A tyrosine on a helix of bacterioferritin, the bacterial iron-storage protein, is the landmark of this site. Basic side chains lie nearby, and a strip of nonpolar residues edged with charges runs along the same helix.

Target sequence: MQGEAKVLQELNRILTRKLTAINQYFLHARMYKNWGFDVLNSTIYKASIEEMKHADVIIERLLFLGGIPNLQDLGKLYIGEDPREMLELDHKVQNADVEAIREAIQHCEQHRDYVTRDQLSTLLDQQEEHLDWLETQLDLINQLGISTYLQTKLHKES

The starting design is an 84-residue minibinder: MSEENRLRIEALRAQVRFAAYAAYAKALKGSSEEDHEKLRKEAKEKLKKVDDRFEGLLDEDLDDEEVDKVEEFAQELIEELKKQ

Predicted starting complex, target first:
Amino acid sequence: MQGEAKVLQELNRILTRKLTAINQYFLHARMYKNWGFDVLNSTIYKASIEEMKHADVIIERLLFLGGIPNLQDLGKLYIGEDPREMLELDHKVQNADVEAIREAIQHCEQHRDYVTRDQLSTLLDQQEEHLDWLETQLDLINQLGISTYLQTKLHKES
Amino acid sequence: MSEENRLRIEALRAQVRFAAYAAYAKALKGSSEEDHEKLRKEAKEKLKKVDDRFEGLLDEDLDDEEVDKVEEFAQELIEELKKQ
Repeated sequence: MQGEAKVLQELNRILTRKLTAINQYFLHARMYKNWGFDVLNSTIYKASIEEMKHADVIIERLLFLGGIPNLQDLGKLYIGEDPREMLELDHKVQNADVEAIREAIQHCEQHRDYVTRDQLSTLLDQQEEHLDWLETQLDLINQLGISTYLQTKLHKES
Repeated sequence: MSEENRLRIEALRAQVRFAAYAAYAKALKGSSEEDHEKLRKEAKEKLKKVDDRFEGLLDEDLDDEEVDKVEEFAQELIEELKKQ
């Protein structure tokens, strides 16, 4: 099937963002693990994997629509030096990605690609959940202070 | 198997799948339209084999050393796919 050019362009734009977020979240997760913040490691590592699943959905849809996925371009990685900065940078990336998906949904509707719109809506729900989680963490840091916040993020018994 | 090791295996599956998609996209760029259906079927088969392999691993009770070996295998497979 041949998809609309603008829809293919938006799918590839989102794909580049997802591939960028995968790498950023993975690096942050490894840093949390190295510092012993196992709760943050587990949560952010899982978020990286969810971004991988999102990218897979987008790649499959691109190929179905006769597009060629751009798997070689990455955006800028925003790697923080401490947990507060890392959460702030992840929030920046996630917020921009939510806006990019919203724009892509608008184009899908304009071009009557409702299947792509529905797939992106599912991804949007999951991204909004992670964005809310990030905002909650930043709010907790502001309320508790960074030291008290991080104490809650150390390894728990398995 | 620990949750961390499950996440490691899921991440490796995704990385191998990405390498397979990259090889497929490269093959499409170098092919005529008459070969596209053949290439699509080959890519679908390859992705299924990757999924079957990793689903089998997720069903096992692997320790850290065994997951390290899965990682080495996955990296070799990724490099093989990049050469296509």

The binder lays its first helix along the site, from target Tyr45, past Met52 and Asp56, to the loop carrying Ile68 and Pro69. All structures and binding changes here are computed by a predictive model, and none is measured. Each mutant is made from the best design so far, called the parent, and compared with it.

## F18I

Predicted binding after F18I is much weaker. Binder Phe18 sits in a hydrophobic patch formed by target Leu19, Ile22, Met52, Ala55 and Ile59, whereas isoleucine only grazes target Ile22 and Leu71. The shorter, branched side chain probably cannot fill the space the ring occupies. Phe18 stays.

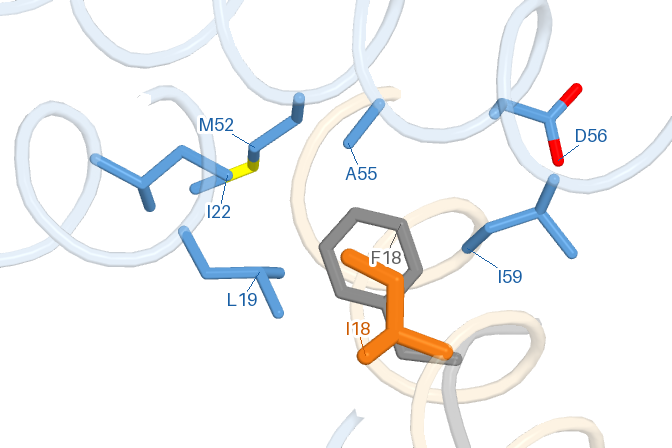
F18I, with the old side chain in gray, the new one in orange, and target residues including Leu19, Ile22, Met52 and Ile59 in blue. Here and below, any dashes link polar atoms that lie close in one sampled model; the text follows the consensus of the predictions, so the two can differ.

## R8M

The model suggests that the R8M mutant binds less strongly than the parent. Both side chains merely brush target Tyr45, so their own contacts do not explain the drop. Binder Glu4 stops packing against that tyrosine, which may point to an indirect effect. Arg8 is kept.

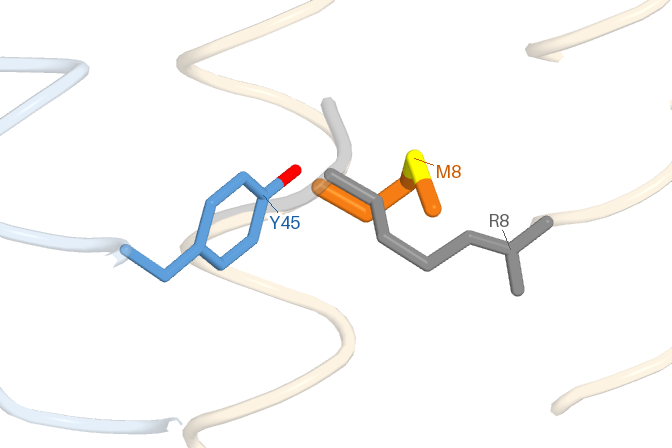
R8M beside target Tyr45.

## E4M

For E4M, the direction of predicted binding is downward. Binder Glu4 forms salt bridges with target Arg30 and Lys33, hydrogen-bonds to Asn41 and rests against Tyr45. Methionine lies against target Ser42 and Tyr45 but gives up the polar links, apparently a poor exchange beside a basic patch. The parent stands.

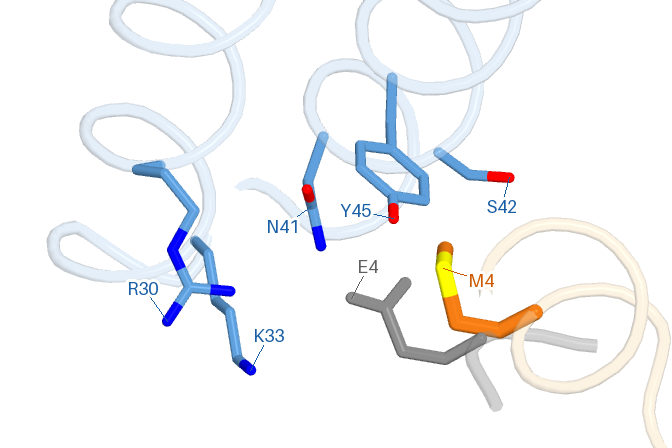
E4M among target Arg30, Lys33, Asn41, Ser42 and Tyr45.

## A25V

Binding after A25V is predicted to be stronger. Alanine and valine both meet Pro69 in the target's loop, and the larger valine may cover the proline ring more snugly. No new contact confirms this, and binder Lys29 loses touch with target Ile68. Val25 is carried forward.

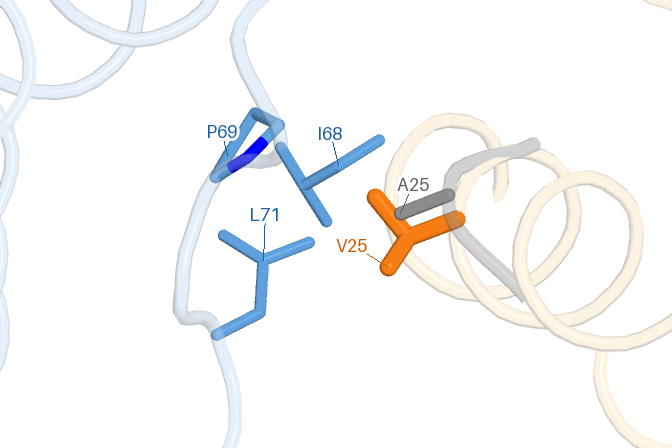
A25V near target Ile68, Pro69 and Leu71.

## L28R

The L28R mutant seems, as modelled, to bind about as strongly as the parent. Binder Leu28 hardly reaches target Leu63 and Ile68, while arginine settles against Ile68. Binder Arg17 and Tyr21 also pick up contacts with target Glu60. These additions bring no evident benefit, and Leu28 remains.

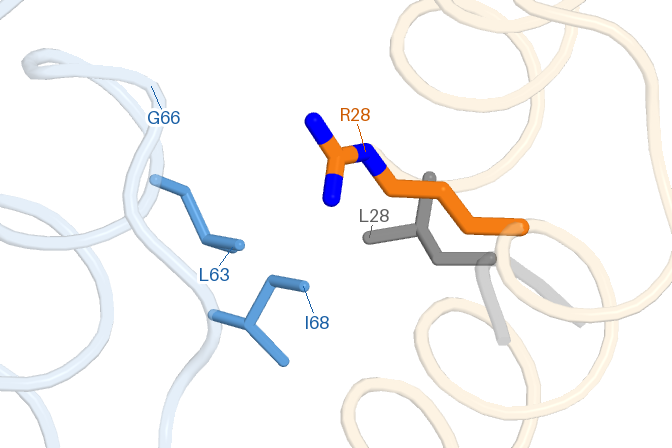
L28R near target Leu63, Gly66 and Ile68.

## E4R

With E4R, computed binding moves sharply downward. In this parent's model, binder Glu4 leans on target Tyr45 without its earlier salt bridges. Arginine loses that packing and brings a positive charge close to target Lys33, so repulsion is a likely cause. Binder Arg17 and Tyr21 again reach target Glu60, but the mutation is dropped.

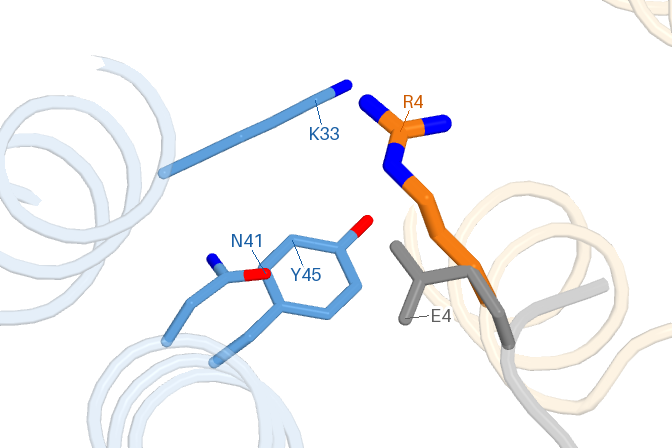
E4R with target Lys33, Asn41 and Tyr45.

## L7F

Modelled binding after L7F is stronger. Binder Leu7 touches target Tyr45, Lys46 and Ile49, and phenylalanine keeps these while extending to Ser42. Its broad ring plausibly covers this stretch of helix better.

Binder Glu3 also gains a hydrogen bond to target Ser42 and a salt bridge with Lys156, and binder Glu10 replaces Ala11 against target Ile49. Phe7 joins Val25 in the parent.

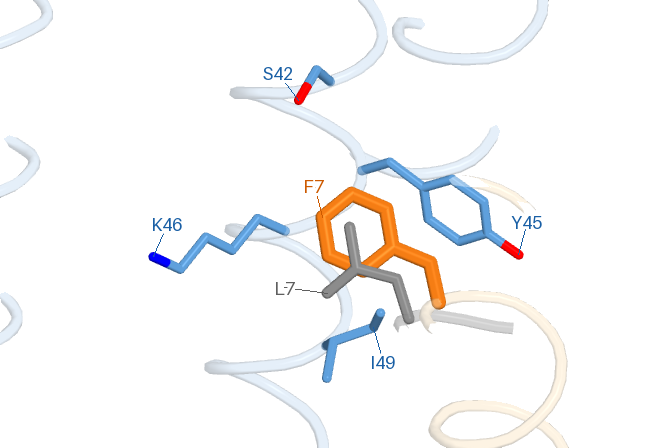
L7F with target Ser42, Tyr45, Lys46 and Ile49.

## Y24K

The Y24K mutant is expected to bind less strongly than the parent. Both side chains lie against target Leu63, so the contacts leave the cause open. A flat ring may be a better partner for leucine than a flexible, charged chain. Binder Tyr24 is retained.

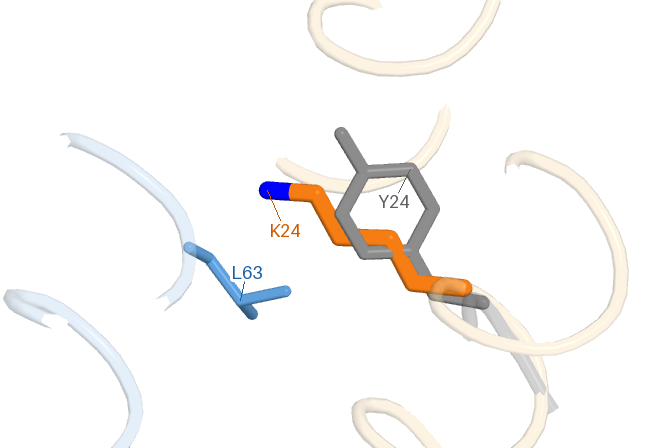
Y24K beside target Leu63.

## Y21R

For Y21R, predicted binding heads steeply downward. Binder Tyr21 hydrogen-bonds to target Asp56 and lies across Asp56, Ile59 and Leu63. Arginine forms salt bridges with target Asp56 and Glu60 and still touches Ile59, but leaves Leu63.

The binder also shifts on the target. Its Ala11 and Gln15 gain contacts, while its Glu3 loses target Ser42 and Lys156 and its Glu4 loses target Arg30. The new charge pairs apparently cannot make up for the missing ring and the displaced helix. Tyr21 stays.

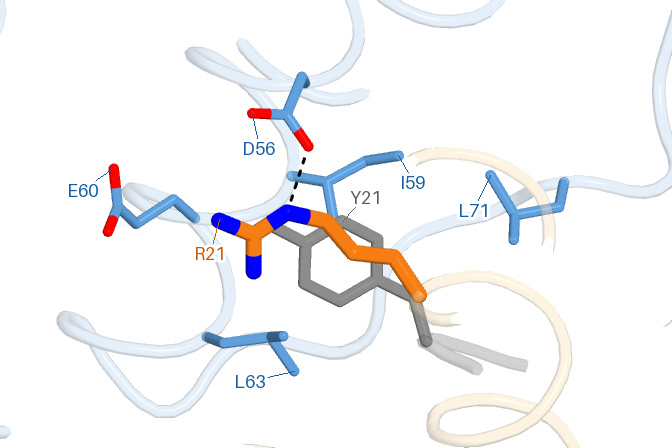
Y21R among target Asp56, Ile59, Glu60 and Leu63.

## E10D

Computed binding after E10D is far weaker. Binder Glu10 rests on target Ile49, whereas aspartate, one methylene shorter, scarcely reaches Ile49 or Lys53. Since the charge is unchanged, lost reach is a likely cause, and aspartate's lower helix propensity may add to it. The parent is unchanged.

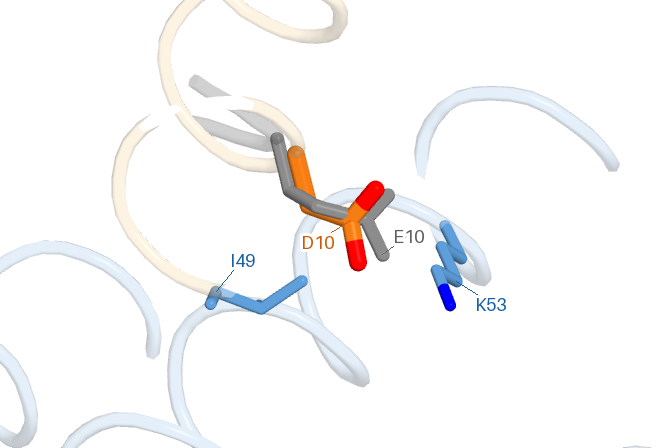
E10D near target Ile49 and Lys53.

## F7V

The model has the F7V mutant binding much less strongly than the parent. Valine still meets target Tyr45 and Ile49 but falls short of Ser42 and Lys46. Binder Glu3 trades target Ser42 and Lys156 for Lys46, and binder Glu4 loses its bridge to target Arg30. Together with L7F, this suggests that the position rewards a large nonpolar surface. Phe7 is kept.

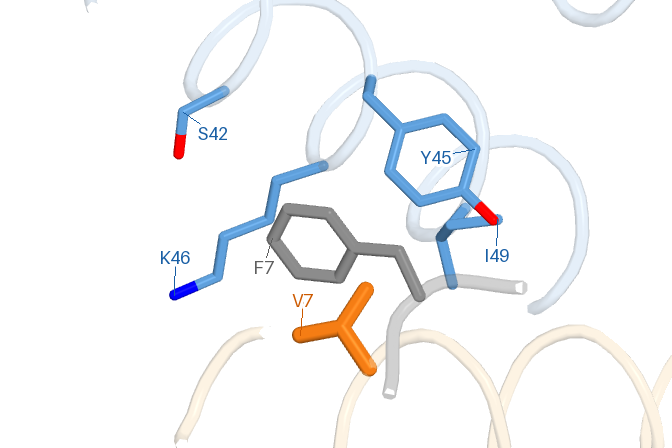
F7V with target Ser42, Tyr45, Lys46 and Ile49.

## E4Y

With E4Y, the predicted change in binding is strongly downward. Here binder Glu4 pairs with target Arg30 and Lys33 and touches Tyr45. The new tyrosine contacts target Tyr45 and Lys33, hydrogen-bonding to the latter, but cannot form salt bridges. Binder Glu3 also loses target Ser42, and binder Phe18 loses target Leu19. Nonpolar, basic and aromatic replacements all fare worse, suggesting that negative charge matters here. Glu4 remains.

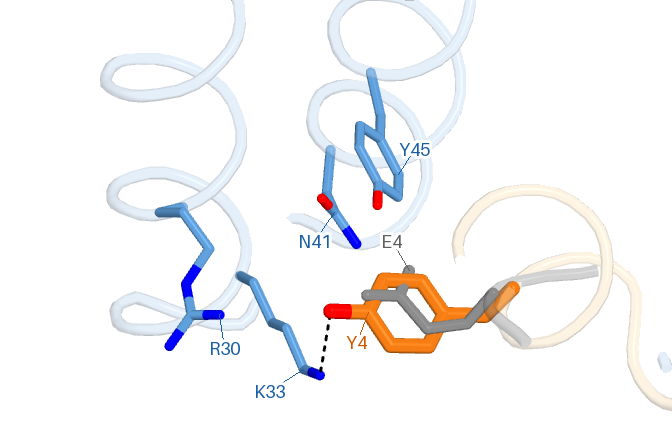
E4Y among target Arg30, Lys33, Asn41 and Tyr45.

## A14Y

Predicted binding after A14Y is stronger. Binder Ala14 touches only target Met52, while tyrosine spans Met52, Lys53 and Asp56, probably covering surface that alanine leaves open. Binder Phe18 now meets target Asp56, and binder Arg17 and Tyr21 make polar contacts with target Glu60. Those Glu60 contacts also appear in mutants that fare no better or far worse, so the added packing is the likelier explanation. Tyr14 enters the parent.

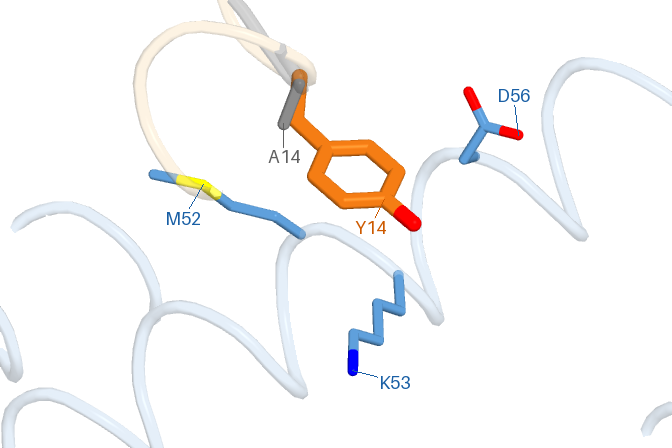
A14Y with target Met52, Lys53 and Asp56.

## L28V

In the prediction, the L28V mutant appears to bind about as strongly as the parent. Neither side chain keeps a consistent contact with the target. As with L28R, the result fits a position at the margin of the interface. Leu28 is left in place.

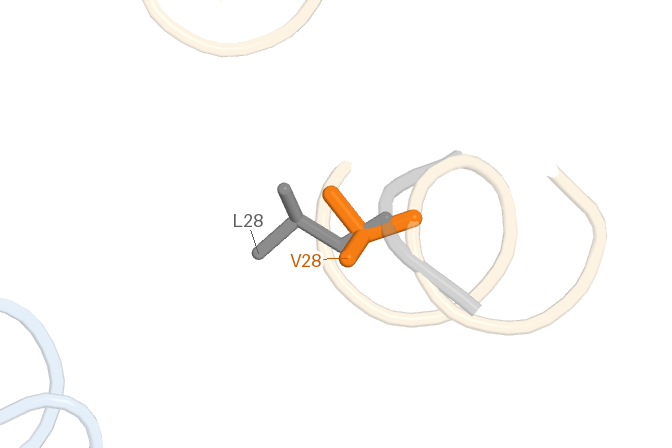
L28V, with no target residue close enough to be drawn.

## E10Q

For E10Q, predicted binding shows no clear movement either way. Glutamine lies against target Ile49 just as glutamate does. Removing the charge is tolerated while shortening the chain in E10D is not, so length seems to matter more than charge. The parent keeps Glu10.

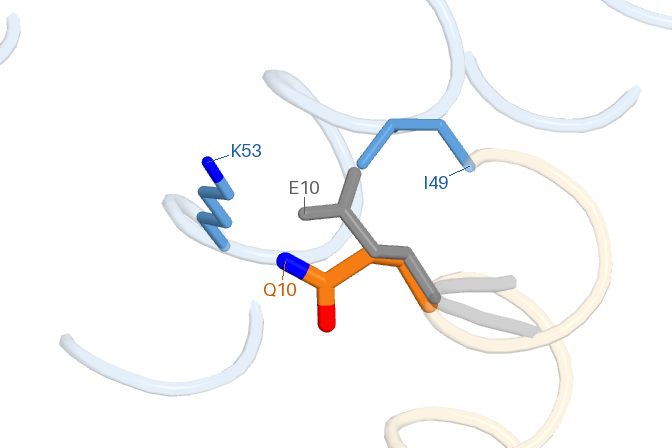
E10Q near target Ile49 and Lys53.

## What the target favors

The best design is L7F+A14Y+A25V. It is predicted to bind far better than the starting design, and its interface is modelled with confidence.

Final sequence: MSEENRFRIEALRYQVRFAAYAAYVKALKGSSEEDHEKLRKEAKEKLKKVDDRFEGLLDEDLDDEEVDKVEEFAQELIEELKKQ

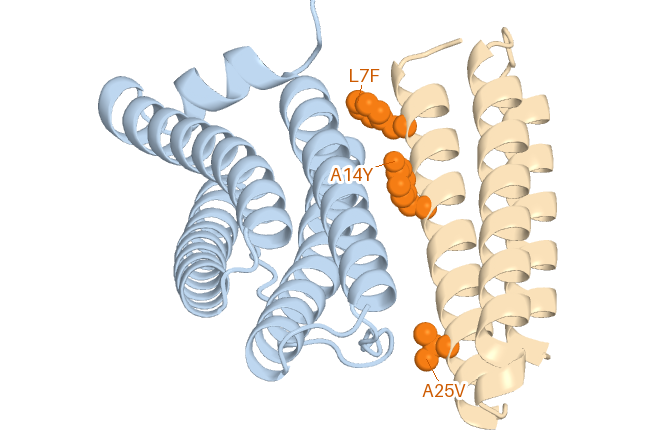
The final complex, with the target in pale blue, the binder in pale orange and the side chains of L7F+A14Y+A25V as orange spheres.

The predictions favor a binder helix with an aromatic face. Binder Phe7 covers the target around Tyr45 and Ile49, and binder Tyr14 spans target Met52 to Asp56. Binder Phe18 fills the patch around target Ile22 and Ile59, while binder Tyr21 combines packing with hydrogen bonds to target Asp56 and Glu60. Further along, the model prefers tyrosine to lysine at binder position 24, against target Leu63, and valine to alanine at position 25, against target Pro69.

Among the binder's polar positions, the predictions favor glutamate at 4, facing target Arg30 and Lys33, and a side chain as long as glutamate or glutamine at 10. Arginine is preferred to methionine at 8, for unclear reasons. Binder Glu3 and Arg17 form salt bridges but are untested, and position 28 is indifferent to the changes tried.

The changes to avoid, by these predictions, are smaller branched side chains at binder positions 7 and 18, a shorter chain at 10, removing or reversing the charge at 4, and trading the ring at 21 for arginine, even when that adds salt bridges.